Side-chain swaps in a minibinder for a plasmid stabilization protein

The target was a plasmid stabilization system protein from Nitrosomonadales, or possibly one domain of it: MKVNYQPLSVANIQDIKQYYLDEGGHSLALRMIQLIRAEIALLSEHPYKAPAYEFAPGVRRLVVASGSYLVFYRVTQAVEILHVRRSERVRATGKDLDSNPG

The starting design was a 74-residue minibinder: MSKVEKFFEKNLREMVQFVKDFNVSKERIEILAEGFAEIFKEDLIKKFGKSVSPEEIEEYAKRFLEEFKKEAKQ

Co-folded model of the target and the binder:
Amino acid sequence: MKVNYQPLSVANIQDIKQYYLDEGGHSLALRMIQLIRAEIALLSEHPYKAPAYEFAPGVRRLVVASGSYLVFYRVTQAVEILHVRRSERVRATGKDLDSNPG
Amino acid sequence: MSKVEKFFEKNLREMVQFVKDFNVSKERIEILAEGFAEIFKEDLIKKFGKSVSPEEIEEYAKRFLEEFKKEAKQ
Repeated sequence: MKVNYQPLSVANIQDIKQYYLDEGGHSLALRMIQLIRAEIALLSEHPYKAPAYEFAPGVRRLVVASGSYLVFYRVTQAVEILHVRRSERVRATGKDLDSNPG
Repeated sequence: MSKVEKFFEKNLREMVQFVKDFNVSKERIEILAEGFAEIFKEDLIKKFGKSVSPEEIEEYAKRFLEEFKKEAKQ
């Protein structure tokens, strides 16, 4: 199945690239972008891999880069990449939740 | 060991560690390999292009691709 990037998702990826350019330089930035794009590219073979996103009908949410980024997409005649954004934080483990309230 | 060889080994180690840090699957490693080798090649040209011939640069890039695939998948 074809993978199409919507304009906002292209802009999101450029923002991510700029973030890593500022933080760790050229090589790290390119590695991160290539990783994110490689994980998105696998949707061409597995378009329904990620679960449906409960707050947007028809939208699926793929977790990429070991939990660092979220990819929001829709499946039509193609995989349509809508948004790419950083995860707000790593989900707390069950151990963290079980040891204390909060 | 030469400065170029040290640069090669440092970059290879860093990119292998990157894919391990991000739990990159073997399938995704195949997708990344050519792009990572191109990043290395561009950096090699930038840092050593005055002292390493174009032919040596291509040989280093080819070697990087093969070694990255092997080591990243282990």

The site lay mostly along a helical stretch of the target, where Leu28, Leu30, Met32, Leu35, Ala38 and Leu42 offered nonpolar surface among the polar Ser27, Arg31, Gln34 and Glu39. The target's loop residues Ala65 and Ser66 sat alongside. The binder met this surface with its first two helices and the loop between them. All structures and binding effects were computed, not measured.

Mutant 1 combined M15L, L32H and G35S. The binder's Leu32 had rested against target Gln34, Leu35 and Ala38, while Met15 grazed Ser27 and Arg31, and Gly35 grazed Gln34. Predicted binding was far weaker, with no dependable docking arrangement. A polar histidine may have suited the nonpolar patch poorly, but any of the swaps could have contributed.

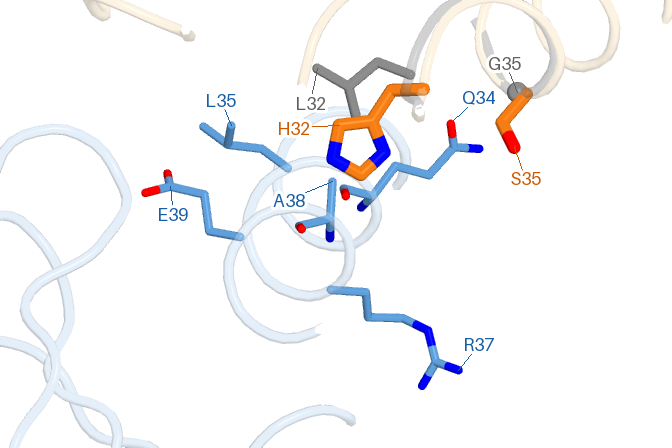
L32H and G35S overlaid on the earlier pose near target Gln34, Leu35 and Ala38, with old side chains gray, new ones orange and target residues blue. Dashes in these pictures mark polar contacts in a single prediction; only those that persist from model to model count as bonds in the text.

Mutant 2 carried R28Q, L32I and I39F. Besides Leu32, it replaced the binder's Arg28, which touched target Leu42 and formed a salt bridge with Glu39, and Ile39, which lay against target Ser27, Leu30 and Arg31. The set was expected to reduce affinity sharply. No reliable complex emerged, so the lost charge and the altered shapes could not be told apart as causes.

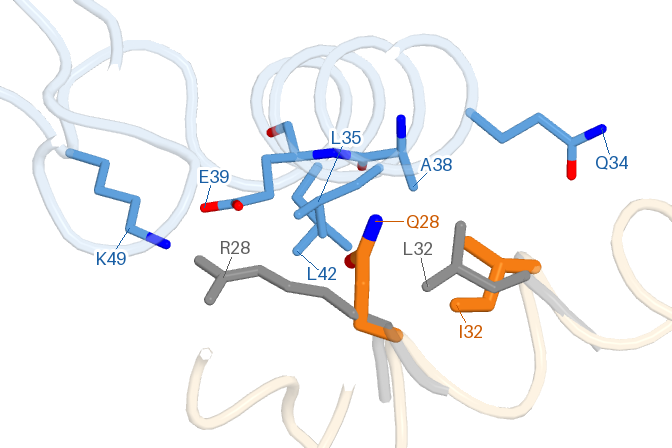
L32I and R28Q overlaid on the earlier pose near target Leu35, Ala38, Glu39 and Leu42.

Mutant 3 brought together E27L, F36Y and D43N. On the binder's second helix, Glu27 had touched target Leu42, Asp43 had brushed Ser27, and Phe36 had packed against Arg31 and Gln34, with a backbone hydrogen bond to the latter. Predicted binding fell steeply, and the binder's placement became uncertain. Tyrosine's added hydroxyl was one possible culprit, though it was never tested alone.

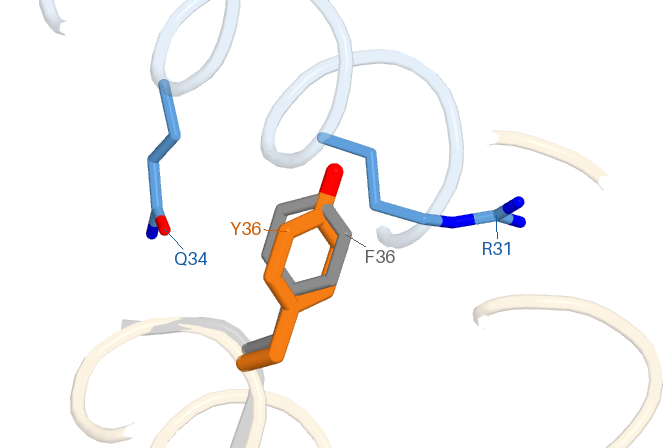
F36Y overlaid on the earlier pose beside target Arg31 and Gln34.

Mutant 4 made the swaps F18L, E27D and E42S. Phe18, on the binder's first helix, had nestled among target Leu28, Arg31, Met32 and Leu35. Binder Glu27 had met Leu42, and Glu42 had no lasting partner. The result was much weaker predicted binding and no trustworthy pose. Leucine may have filled the ring's space poorly, although the other swaps clouded that reading.

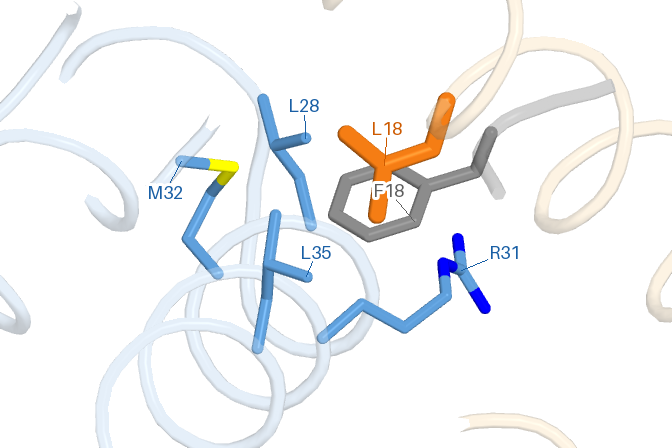
F18L among target Leu28, Arg31, Met32 and Leu35.

Mutant 5 changed only that first-helix phenylalanine, with F18E, putting an acid where the ring had met target Leu28, Arg31, Met32 and Leu35. This was expected to reduce affinity greatly. The binder found no convincing position. Any attraction to Arg31 probably could not repay losing the ring and placing a charge among greasy side chains.

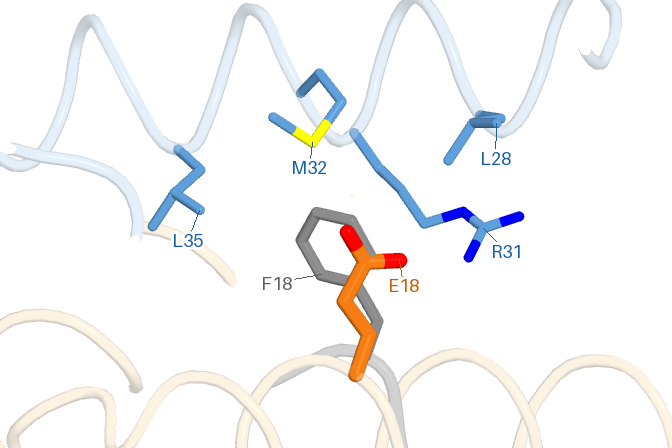
F18E overlaid on the earlier pose among target Leu28, Arg31, Met32 and Leu35.

Mutant 6, L32V, shortened the binder side chain lying against target Gln34, Leu35 and Ala38. Predicted binding was weaker. Valine only skimmed those residues, and the backbone hydrogen bond from binder Phe36 to Gln34 disappeared. In this setting, looser packing and the lost bond plausibly accounted for the decline.

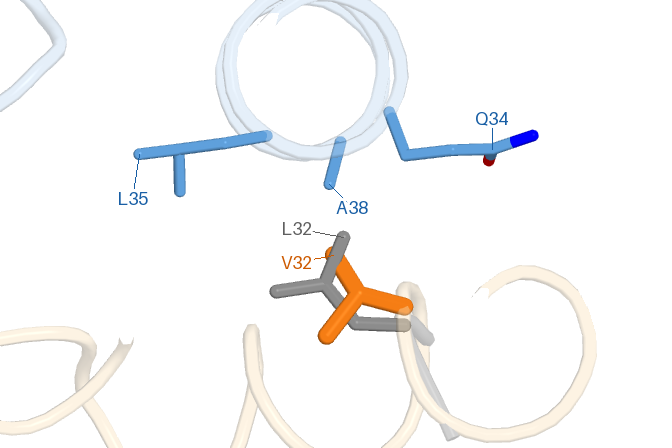
L32V beside target Gln34, Leu35 and Ala38.

Mutant 7, E42L, replaced a glutamate on the binder's second helix that made no consistent contact with the target. Predicted binding became far weaker, and no dependable pose remained. The contacts did not explain this result.

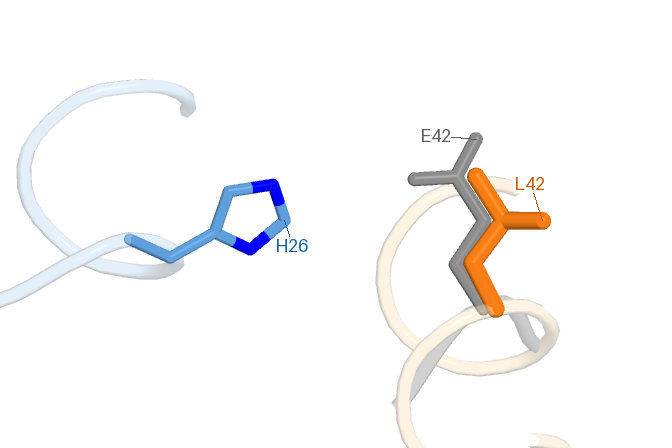
E42L overlaid on the earlier pose near target His26.

Mutant 8 joined F22M, E27N and F36P. The binder's Phe22 had reached target Met32, Leu35, Ala65 and Ser66, Glu27 had touched Leu42, and Phe36 had covered Arg31 and Gln34. Together the swaps were expected to reduce affinity heavily. The complex could not be modelled with confidence. Two aromatic rings were gone and proline tends to disrupt helices, so there were several plausible causes.

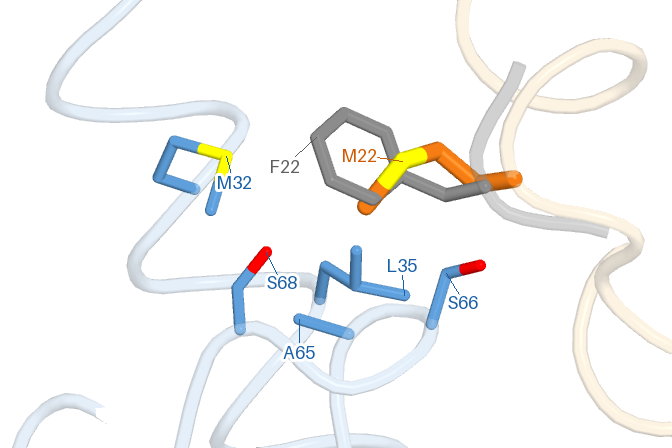
F22M overlaid on the earlier pose near target Met32, Leu35, Ala65 and Ser66.

Mutant 9, L32R, put a long, charged side chain where the binder's leucine had met target Gln34, Leu35 and Ala38. Predicted binding dropped a long way, leaving no credible docking. Arginine was probably too bulky or too polar for that spot, even with the target's Glu39 nearby.

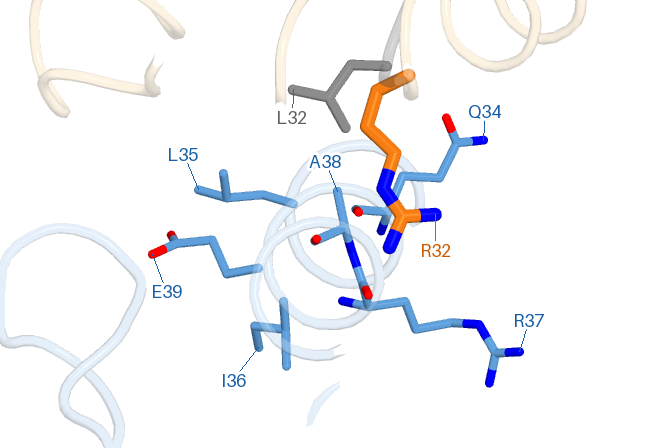
L32R overlaid on the earlier pose near target Gln34, Leu35, Ala38 and Glu39.

Mutant 10 combined F18L, F22N and L32I, changing a set of binder residues that all pressed on target Leu35. Both rings had also touched Met32. Far weaker binding was predicted, with no settled pose. Stripping the aromatic cover from this patch was a likely cause, though no single swap could be blamed.

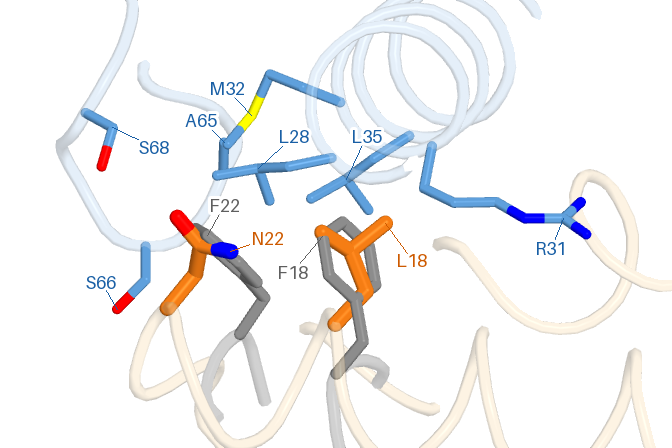
F22N and F18L near target Leu28, Met32, Leu35 and Ala65.

Mutant 11, F18Y, added just a hydroxyl to the binder ring seated among target Leu28, Arg31, Met32 and Leu35. The swap was expected to reduce affinity severely. No reliable arrangement was found. Being aromatic was apparently not enough here, perhaps because the hydroxyl lacked room or a hydrogen-bonding partner.

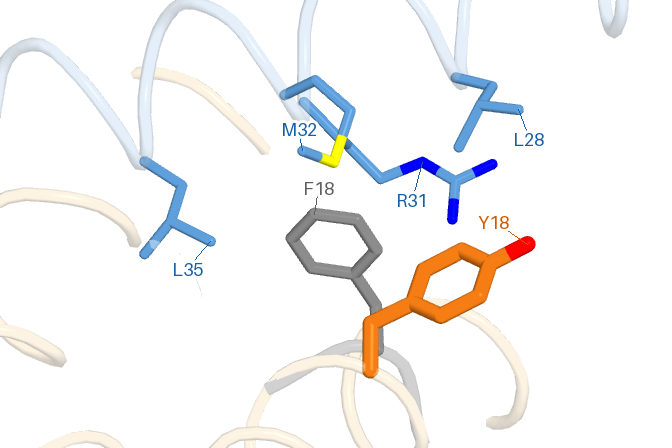
F18Y overlaid on the earlier pose among target Leu28, Arg31, Met32 and Leu35.

Mutant 12 carried F22Y, V24I and R28I. The binder's Phe22 had touched target Met32, Leu35, Ala65 and Ser66, and Val24, in the loop, had touched Leu35. Arg28 had leaned on Leu42 and paired with Glu39, while sitting near the like-charged Lys49. Predicted binding was far stronger, and this became the working design. Tyr22 and Ile24 kept their predecessors' partners, while Ile28 packed against Ala38, Glu39 and Leu42. Fuller nonpolar packing and less repulsion from Lys49 may have outweighed the lost salt bridge, but no swap could be credited individually.

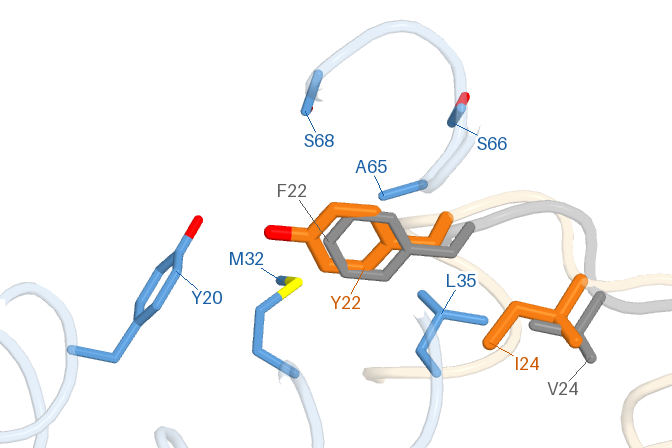
F22Y and V24I near target Met32, Leu35, Ala65 and Ser66.

Mutant 13 added N23L, F36L and I39M to the new working design. The binder's loop residue Asn23 had no regular partner, Phe36 lay on target Arg31 and Gln34, and Ile39 touched those as well as Ser27 and Leu30. Predicted binding weakened drastically, and the pose became unreliable. The replacements were all nonpolar, suggesting that shape could matter here as well as greasiness.

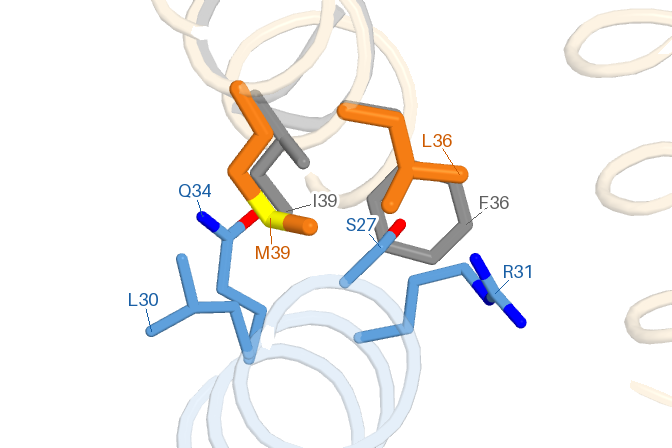
I39M and F36L overlaid on the earlier pose near target Ser27, Leu30, Arg31 and Gln34.

Mutant 14, F18M, offered a flexible nonpolar chain in place of the binder ring touching target Leu28, Arg31, Met32 and Leu35. It was expected to reduce affinity by a large margin. Methionine kept the other partners but missed Leu28, and binder Ile39 lost contact with Ser27. Together with the glutamate and tyrosine results, this suggested a pocket that needed phenylalanine's shape as well as its nonpolar character.

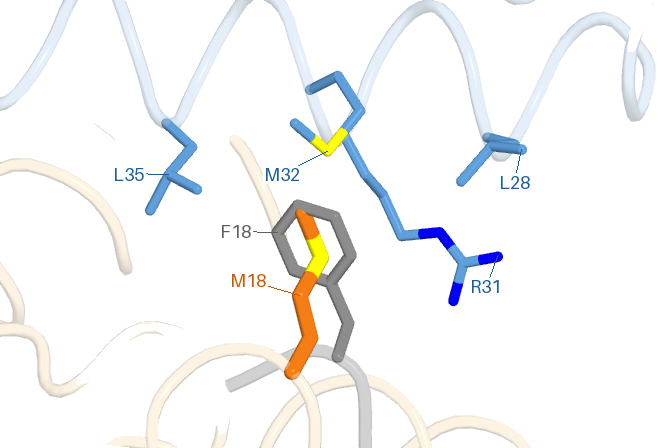
F18M among target Leu28, Arg31, Met32 and Leu35.

Mutant 15 grouped F18L, Y22H and N23Q. It altered the binder's Phe18 in that same pocket, Tyr22 against target Met32, Leu35, Ala65 and Ser66, and Asn23, which had no steady contact. Predicted binding was much weaker, without a believable pose. Losing Phe18 might have been sufficient, so this said little about histidine at position 22.

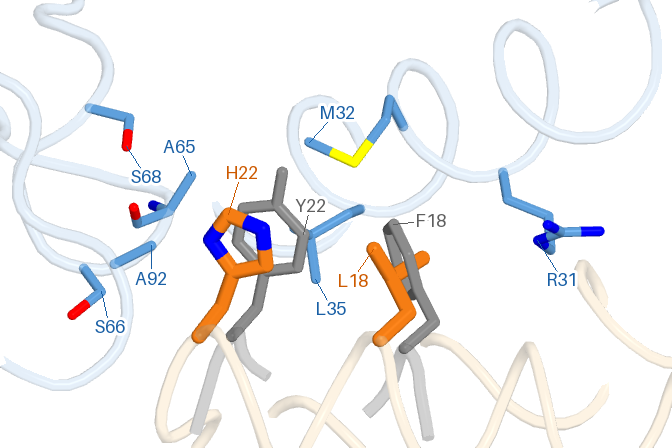
Y22H and F18L near target Arg31, Met32, Leu35 and Ala65.

Mutant 16, I28N, made a polar residue of the binder isoleucine that lay on target Ala38, Glu39 and Leu42. Predicted binding was far weaker. Asparagine held no lasting contact, and the binder shifted: its Glu27, Ile31 and Leu32 let go of target Leu42, Ala38 and Gln34, respectively. New hydrogen bonds, from binder Asn11 to Arg31 and binder Glu14 to Ser27, did not compensate. Isoleucine had probably been anchoring this end of the second helix.

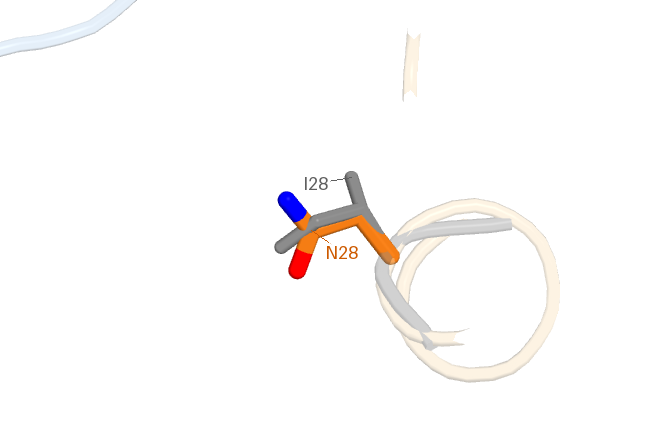
I28N with the old binder overlaid on the new pose, where no target residue is close enough to be drawn.

Mutant 17 returned to L32V, now alongside Tyr22, Ile24 and Ile28. The binder's Leu32 had still been packed against target Gln34, Leu35 and Ala38. This time the swap was expected to enhance affinity, and it joined the working design. Valine again only skimmed those residues, so the contacts did not explain the gain. One clue to the reversal was that binder Phe36 had already lost its hydrogen bond to Gln34, which may have made a shorter side chain less costly.

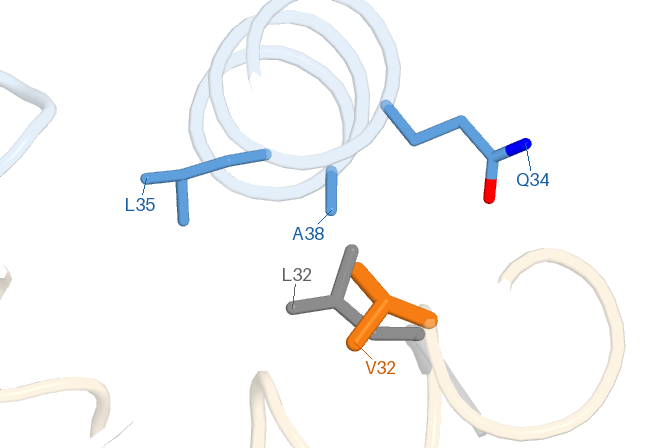
L32V next to target Gln34, Leu35 and Ala38.

The best design overall was mutant 17, carrying F22Y, V24I, R28I and L32V, with a confidently modelled interface and far stronger predicted binding than the start: MSKVEKFFEKNLREMVQFVKDYNISKEIIEIVAEGFAEIFKEDLIKKFGKSVSPEEIEEYAKRFLEEFKKEAKQ

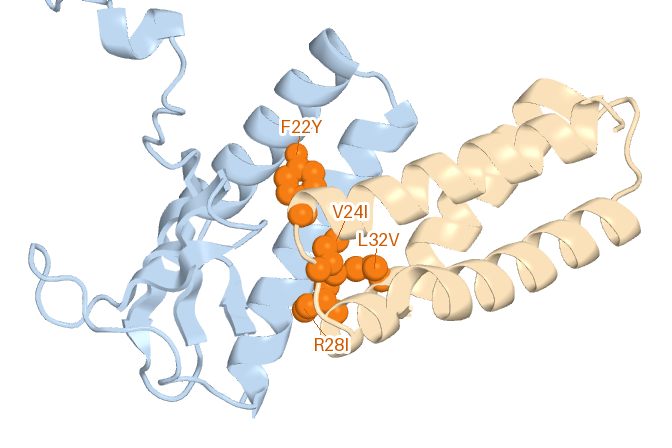
The whole final complex, with the target pale blue, the binder pale orange and the side chains that differ from the start as orange spheres.

For this target, the predictions favored well-fitted nonpolar packing along its helix. The clearest preference was for phenylalanine at binder position 18, among target Leu28, Arg31, Met32 and Leu35, where charged, hydroxyl-bearing and flexible replacements all fared badly. At binder position 28, isoleucine was strongly favored over asparagine, working beside Ile31 to cover target Ala38 and Leu42. The starting salt bridge to Glu39 was not essential.

Binder Tyr22 and Ile24 extended the cover over target Leu35, though their support came only from a combined change. Binder Phe36 and Ile39 held the surface around target Arg31 and appeared worth keeping, with the caveat that neither was swapped alone. At position 32, the predictions favored a modest nonpolar side chain, leucine or valine depending on the rest of the binder. They argued against arginine there, against polar residues at the nonpolar anchors, and against assuming that a residue with no steady contact, such as binder Glu42, was free to change.